The target is a protein from Fusibacter, annotated as a cAMP-binding protein, or possibly one domain of it.

Target sequence: MNDALRKIGSVVQFKQDDIIFFEGEPGDAIYILLSGSVIACRTSDIDGRMIVLATLNTGAVFGEMAVIHEHKRSATIIAQAPILALRIDKANFGQFIMLEPKYAINMLKTLAGRIECTRSRCGEKGC

Starting binder sequence: SSRYRLFSPDPDMSPENLREAERLNRKFREIVAIRREGGDPEEYERRKDALYPQVAALRKRLAQ

The predicted pose of the binder on its target:
Amino acid sequence: MNDALRKIGSVVQFKQDDIIFFEGEPGDAIYILLSGSVIACRTSDIDGRMIVLATLNTGAVFGEMAVIHEHKRSATIIAQAPILALRIDKANFGQFIMLEPKYAINMLKTLAGRIECTRSRCGEKGC
Amino acid sequence: SSRYRLFSPDPDMSPENLREAERLNRKFREIVAIRREGGDPEEYERRKDALYPQVAALRKRLAQ
Repeated sequence: MNDALRKIGSVVQFKQDDIIFFEGEPGDAIYILLSGSVIACRTSDIDGRMIVLATLNTGAVFGEMAVIHEHKRSATIIAQAPILALRIDKANFGQFIMLEPKYAINMLKTLAGRIECTRSRCGEKGC
Repeated sequence: SSRYRLFSPDPDMSPENLREAERLNRKFREIVAIRREGGDPEEYERRKDALYPQVAALRKRLAQ
């Protein structure tokens, strides 16, 4: 399985505090975190400071939203430590899903959770 | 913070790519400073949009 994934992607390195991509960039790839950790963040509309949305650890997939349905990155991804990641060009997204269907299932679970969270907020506040 | 960068210096980069990486890092820091200093949000967005194709081009060259 690792050999097949390496054929459709490239292993890339980032040092602590490197930006893998930033909010608003066109999305052209997904990443699988092989080692280390990253933070997902966005720029505050109020004062321009970064707001941390999540920390992602080994095994996490990130950058998928811009490949699935949006052209622009919805968050900035910053390495918290030296990392290795597998970068998979969006042209190979279909092949990635065929090789590793568990990631597709996990992405669906994540999206379903976001939908349930949105519905809950709408019910409480009329979002 | 100003510590974040788009490209780390790498001894294996050509001098040409290293110079471009440094230039793009500087432009990024200038853009971040606009928002941090309460500057015009439209200028912030325009500069980000102008920067993205250049970042993508260097990423592609470095991946080769």

Every structure and every change in binding described here is a computational prediction, not an experimental observation.

## Tryptophan at position 52

We begin with Tyr52Trp, which ranks lower than the starting design. Tyr52, on the binder's second helix, lies against a target loop, touching Phe22, Gly24, Glu25 and Pro26 and hydrogen bonding to the backbone of Glu23. With tryptophan, the model cannot place the binder reliably. The larger double ring may be too much for this spot, so we keep the starting design.

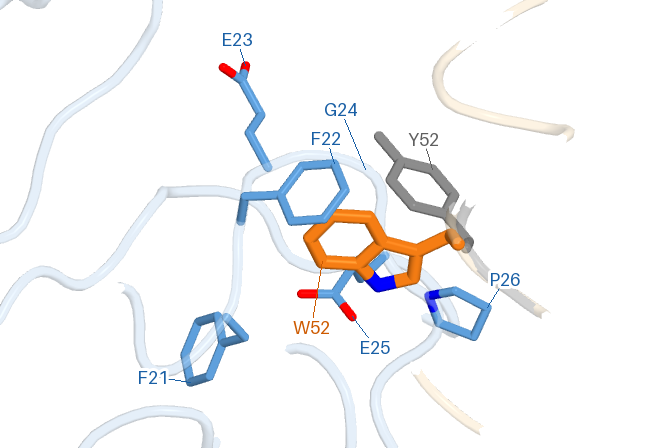
Tyr52Trp overlaid on the earlier design's pose beside target residues Phe21 to Pro26, with the old side chain gray, the new one orange and the target blue. Throughout, dashed lines are the polar contacts of just the one model drawn; a bond that most other predictions lack is treated as absent in the text.

## Arginine at position 33

Ala33Arg also ranks worse than the start. Ala33 sits on the binder's first helix and makes no consistent contact with the target, yet the arginine variant has no dependable binding mode. The contacts offer no explanation, and the alanine stays.

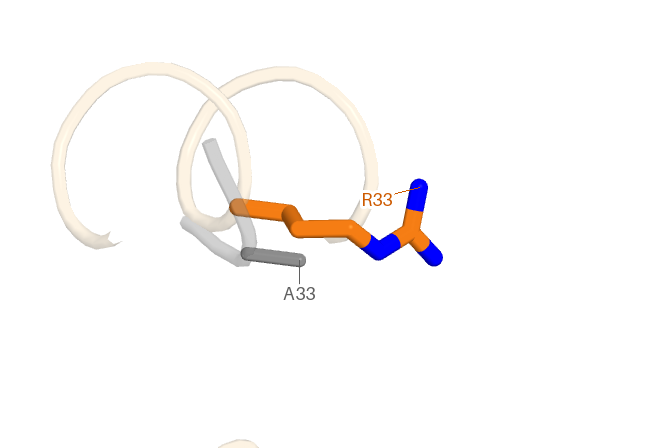
Ala33Arg, with no target residue near enough to be shown.

## Leucine at position 5

Arg5Leu is predicted to diminish binding. In the binder's N-terminal loop, Arg5 forms a salt bridge with the target's Asp18, a hydrogen bond to the backbone of Gln16, and a backbone-to-backbone hydrogen bond with Ile19. Leucine offers neither charge nor side-chain hydrogen bonds, which probably suits this polar patch poorly. The modelled complex becomes uncertain, and we retain arginine.

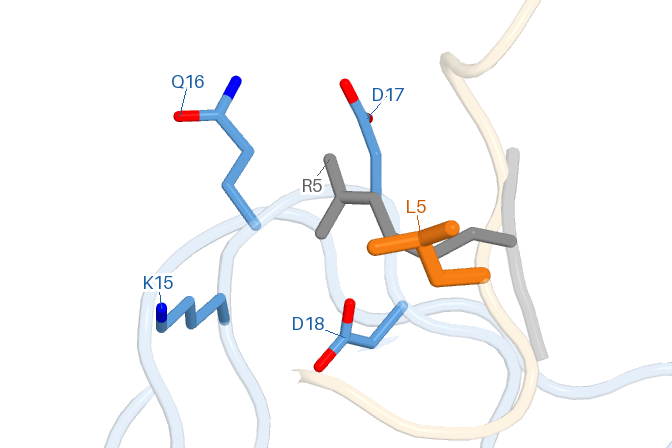
Arg5Leu next to the target's Lys15, Gln16, Asp17 and Asp18.

## Leucine at position 52

With Tyr52Leu, predicted affinity is far higher than for the starting design. Leucine keeps the packing against the target's Phe22, Gly24 and Glu25, while giving up Pro26 and the hydrogen bond to Glu23.

Now look at its neighbors in the binder. Val55 comes into contact with the target's Glu25, Ala56 takes over at Pro26, and Arg5 gains packing against Asp18. In exchange, the binder's Leu6 leaves Phe22, and its Arg35 loses a salt bridge to Asp45. A plausible reading is that a smaller hydrophobic side chain lets the second helix settle closer to the target loop. This variant becomes the best design so far.

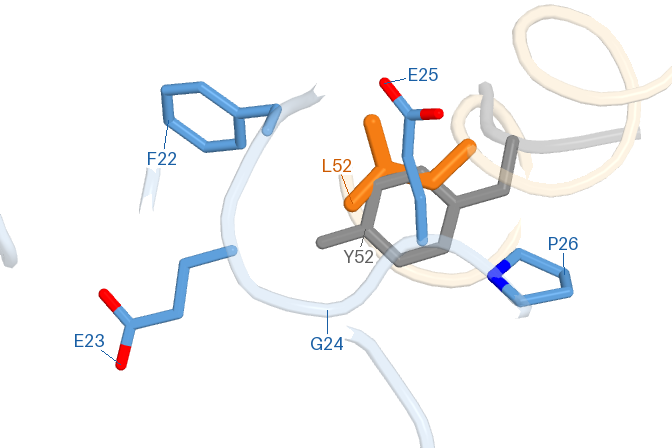
Tyr52Leu beside the target loop running from Phe22 to Pro26.

## Lysine at position 59

Arg59Lys ranks below the Leu52 design. Arg59, further along the second helix, hydrogen bonds to the backbones of the target's Ile19 and Ile20, rests against Ile20, and forms a salt bridge with Glu25. Lysine preserves only the salt bridge and the hydrogen bond to Ile20. The binder's Leu52, Val55 and Ala56 also lose their contacts with Phe22, Glu25 and Pro26, respectively.

Charge alone seems insufficient: arginine's broad guanidinium group can reach several acceptors at once, which may steady the whole helix. Arg59 remains.

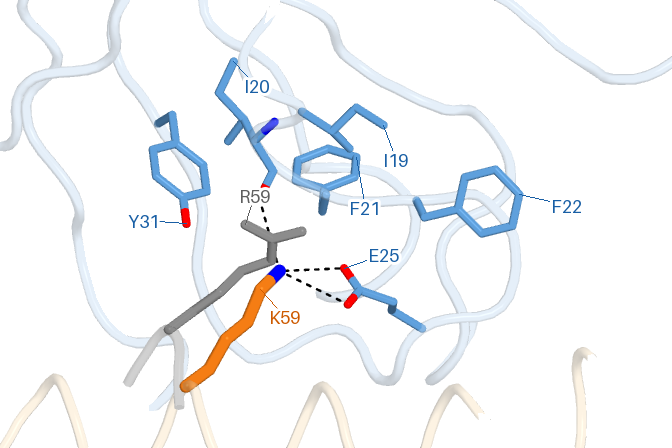
Arg59Lys among target residues including Ile19, Ile20, Phe22 and Glu25.

## Position 5 in a new background

Made on the Leu52 design, Arg5Leu ranks much lower than that design. This time we can see what goes missing. The backbone hydrogen bond with the target's Ile19 survives, but the hydrogen bonds to Gln16 and Asp17 disappear, along with the salt bridge and packing at Asp18. Both backgrounds suggest that the arginine side chain helps fasten the binder's loop, so we leave it in place.

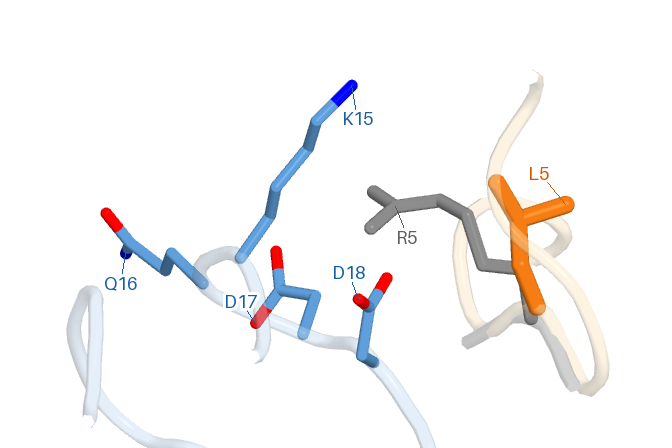
Arg5Leu in the Leu52 background, facing the target's Lys15 to Asp18.

## Methionine at position 56

Ala56Met is predicted to diminish binding sharply relative to the best design so far. Alanine, on the second helix, touches only the target's Pro26, whereas methionine also reaches Glu25 and Asp28. Meanwhile, the binder's Leu52 loses Phe22, Val55 loses Glu25, and Arg59 loses its hydrogen bond to Ile19. The longer side chain may wedge the helix away, gaining contacts at its neighbors' expense. We stay with alanine.

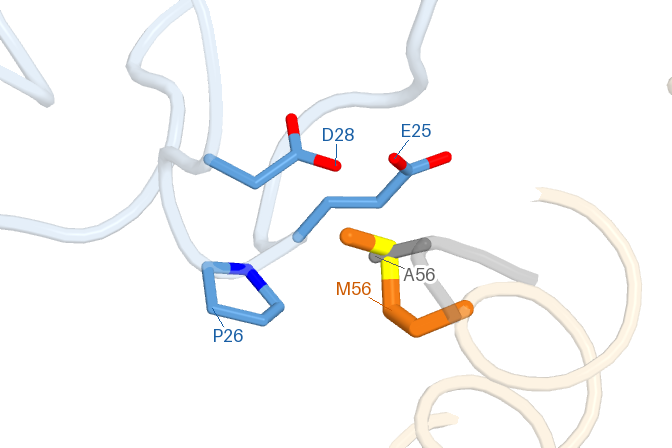
Ala56Met against the target's Glu25, Pro26 and Asp28.

## Glutamate at position 8

For Ser8Glu, predicted affinity is much lower than for the best design so far. Ser8, in the binder's N-terminal loop, nestles against the target's Lys15 and hydrogen bonds to Asp18. With glutamate, no trustworthy arrangement of the complex emerges. The likely trouble is replacing a compact hydroxyl with a longer side chain that cannot ordinarily donate that hydrogen bond. The serine is kept.

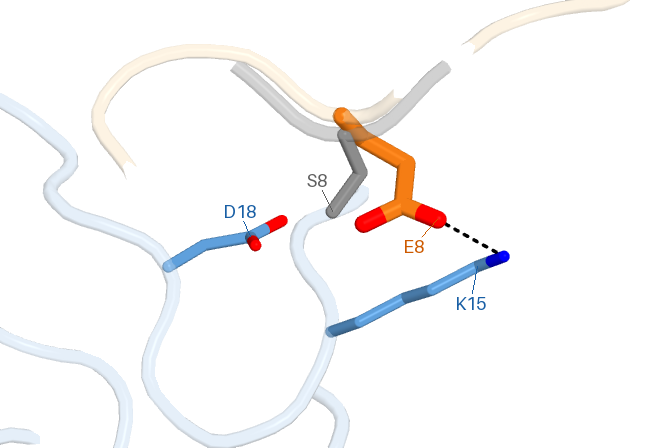
Ser8Glu near the target's Lys15 and Asp18.

## Tyrosine at position 35

Arg35Tyr ranks worse than the best design so far. From the first helix, Arg35 hydrogen bonds to the backbone of the target's Ser44 and touches Gly48. Tyrosine holds on to Gly48 and adds packing against Thr43, but the hydrogen bond is gone. The extra packing apparently does not make up for it, and arginine stays.

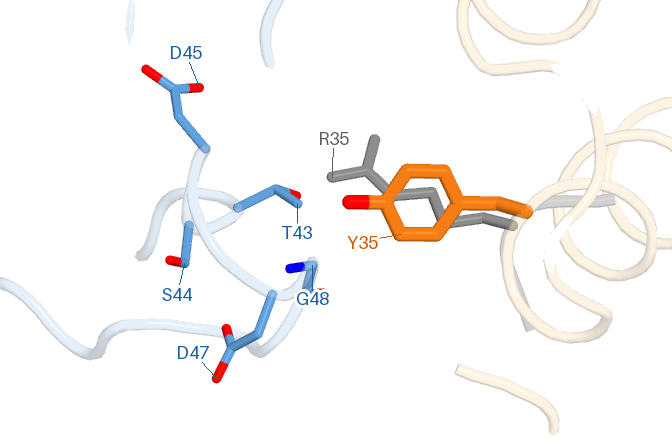
Arg35Tyr with the target's Thr43, Ser44, Asp45, Asp47 and Gly48.

## Phenylalanine at position 59

Arg59Phe ranks far lower than the best design so far, and its position on the target is unresolved. Although the target has hydrophobic residues nearby, the binder's Arg59 works largely through polar partners: the backbones of Ile19 and Ile20, and the carboxylate of Glu25. A phenyl ring can supply neither those hydrogen bonds nor the salt bridge, which probably explains the drop. We discard the mutation.

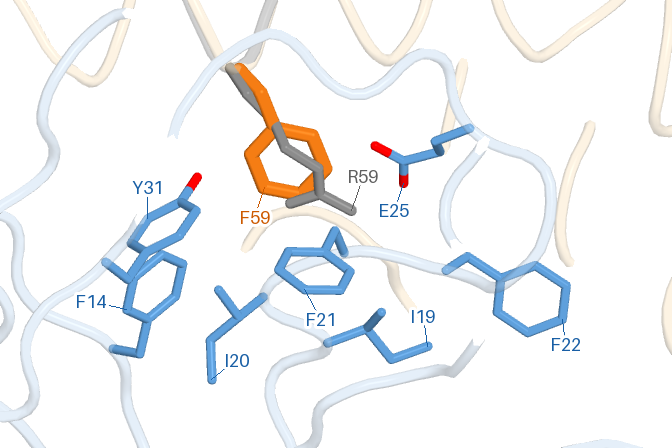
Arg59Phe overlaid on the earlier design's pose, near target residues including Ile19, Ile20, Phe22 and Glu25.

## Arginine at position 18

Leu18Arg lowers predicted affinity compared with the best design so far. This position is on the binder's first helix, and neither side chain makes a lasting contact with the target. The interface therefore does not account for the result. We keep leucine.

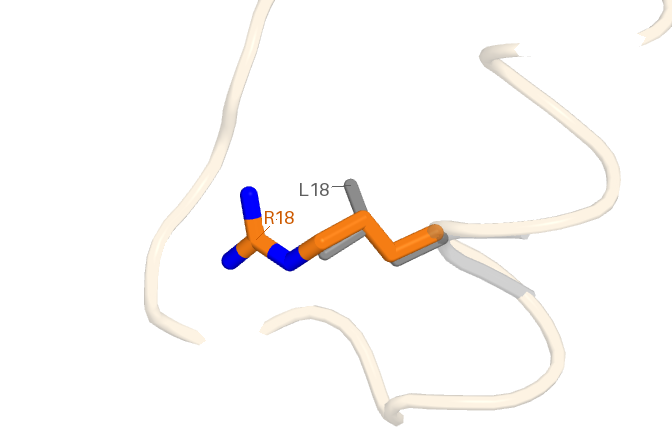
Leu18Arg, with no target residue within drawing range.

## Aspartate at position 8

Ser8Asp ranks much worse than the best design so far. Aspartate is shorter than glutamate, yet the model again fails to settle on a complex. Like glutamate, it removes the hydroxyl suited to bonding with the target's Asp18 and puts a larger, charged group beside Lys15. Shortening the acid evidently does not help, and Ser8 remains.

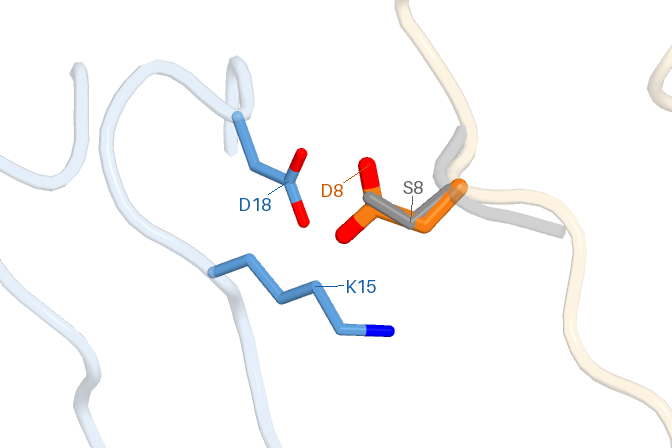
Ser8Asp overlaid on the earlier design's pose, beside the target's Lys15 and Asp18.

## Aspartate at position 52

Leu52Asp is predicted to weaken binding greatly against the best design so far. Leucine lies on the target's Phe22, Gly24 and Glu25, while the aspartate variant cannot be placed with any certainty. Aspartate would bring a negative charge against an aromatic ring and close to a glutamate. Taken with tyrosine and tryptophan, this suggests that the site prefers a side chain both moderate in size and hydrophobic. Leucine stays.

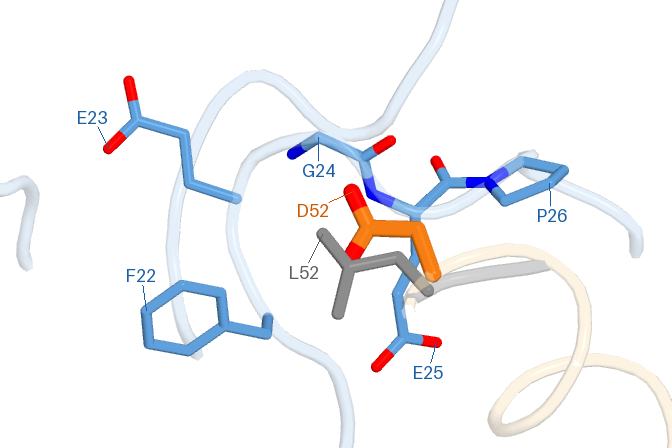
Leu52Asp overlaid on the earlier design's pose, next to the target's Phe22 to Pro26.

## Phenylalanine at position 2

Ser2Phe is predicted to boost binding over the best design so far. Serine, near the tip of the binder's N-terminal loop, has no regular partner on the target. Phenylalanine packs against the target's Met50, and aromatic rings often pair well with methionine. The benefit probably comes from extending the interface without displacing existing contacts. We carry Phe2 forward, together with Leu52, as the best design so far.

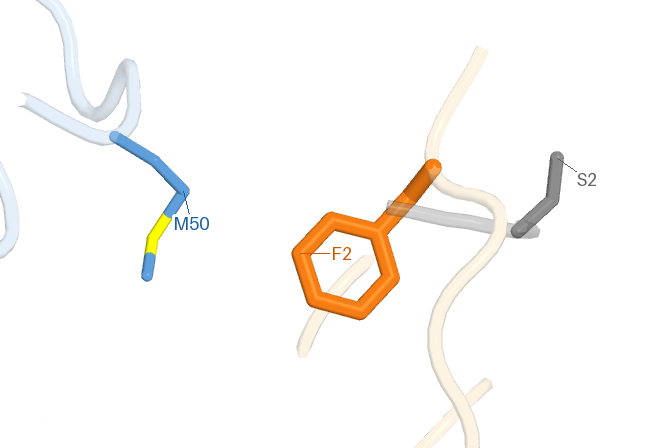
Ser2Phe alongside the target's Met50.

## Lysine at position 8

Ser8Lys ranks far below the design with Phe2 and Leu52. Lysine could in principle pair with the target's Asp18, but it would also crowd Lys15, and the predicted complex is unreliable. Since both charges fare badly here, simple repulsion is unlikely to be the whole story. Serine's small size and short-range hydrogen bond to Asp18 seem to be what count, and we retain it.

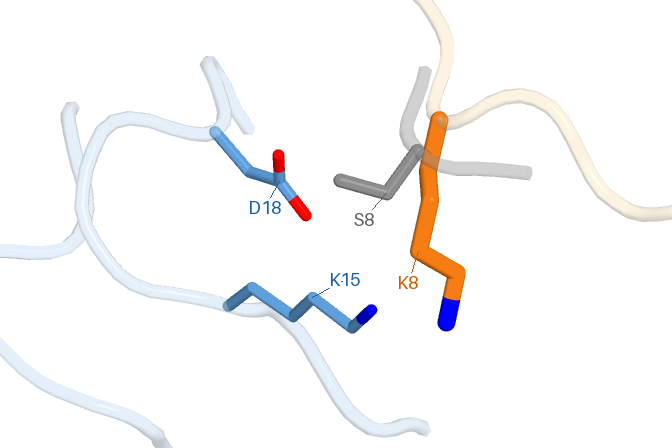
Ser8Lys close to the target's Lys15 and Asp18.

## Leucine at position 56

With Ala56Leu, predicted affinity falls far below that of the best design so far. Leucine keeps alanine's contact with the target's Pro26 and adds Asp28. Around it, the binder's Pro53 loses Pro26, Arg59 stops packing against Ile20, and Lys60 trades its packing on the target's Arg87 for Asp28. As with methionine, extra bulk appears to shift the helix out of a close fit. Alanine stays.

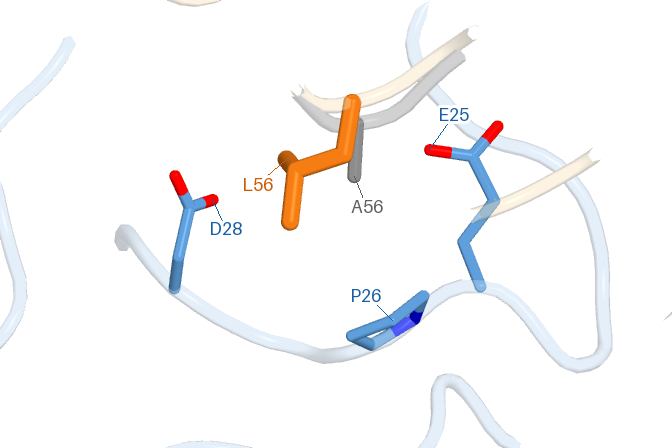
Ala56Leu facing the target's Glu25, Pro26 and Asp28.

## Methionine at position 6

Leu6Met ranks about level with the best design so far. From the N-terminal loop, leucine touches the target's Ile19, and methionine touches both Ile19 and Phe22. Either hydrophobic side chain seems acceptable, and the added contact brings no clear predicted benefit. We continue with leucine.

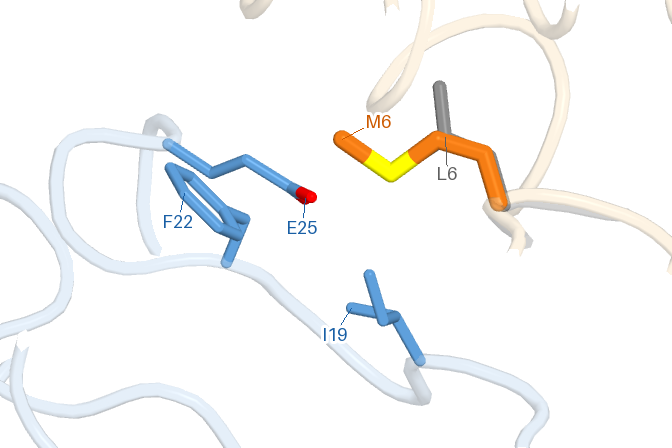
Leu6Met near the target's Ile19, Phe22 and Glu25.

## Glutamine at position 59

Arg59Gln ranks much lower than the best design so far, with no well-defined placement on the target. Glutamine can donate hydrogen bonds, but it is shorter and uncharged, so it cannot form the salt bridge to the target's Glu25 and may fall short of the Ile19 and Ile20 backbones. Lysine's milder decline suggests that charge does part of the job and arginine's shape does the rest. We keep arginine.

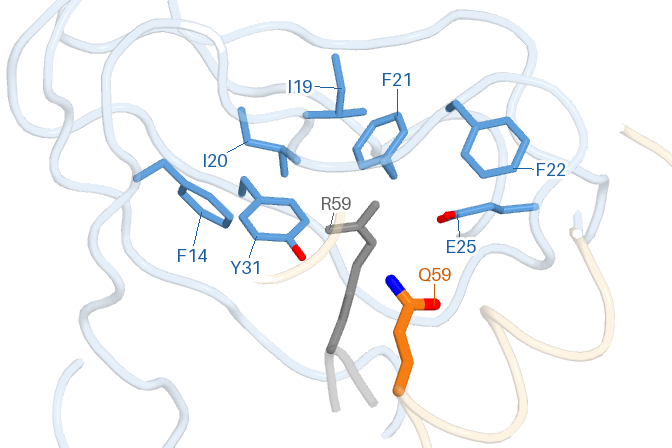
Arg59Gln among target residues including Ile19, Ile20, Phe22 and Glu25.

## What this target wants

The best design overall carries Ser2Phe + Tyr52Leu. It ranks far higher than the start, and its interface is predicted with confidence.

Final binder sequence: SFRYRLFSPDPDMSPENLREAERLNRKFREIVAIRREGGDPEEYERRKDALLPQVAALRKRLAQ

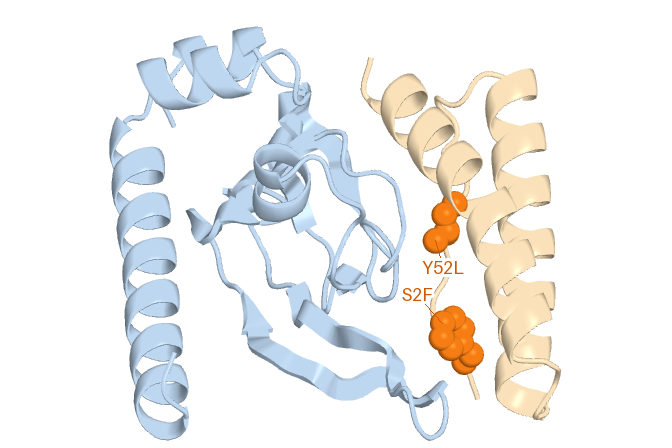
The whole final complex, with the target pale blue, the binder pale orange, and the side chains changed by Ser2Phe + Tyr52Leu as orange spheres.

The predictions favor a binder that holds the target's stretch from Lys15 to Pro26 with both a loop and a helix. In the binder's loop, they favor Arg5 and the small Ser8, both engaging the target's Asp18. Hydrophobic residues suit the neighboring sites: phenylalanine at position 2 for Met50, and leucine or methionine at position 6 for Ile19.

On the second helix, the preference is for a compact hydrophobic residue at 52, little bulk at 56, and arginine at 59 to link the target's Glu25 with the backbones of Ile19 and Ile20. On the first helix, Arg35 is favored for its hydrogen bond to Ser44. The binder's Arg3, Tyr4, Phe28 and Lys60 also contact the target, though their importance is untested.

The predictions argue against large rings or an acid at binder position 52, bulkier side chains at 56, either charge at 8, and the replacements tried for the arginines at 5, 35 and 59. Arginine is also disfavored at 18 and 33, for reasons the contacts leave open. Above all, they favor side chains that let their neighbors fit, since a residue that touches more of the target can still leave the design ranking lower.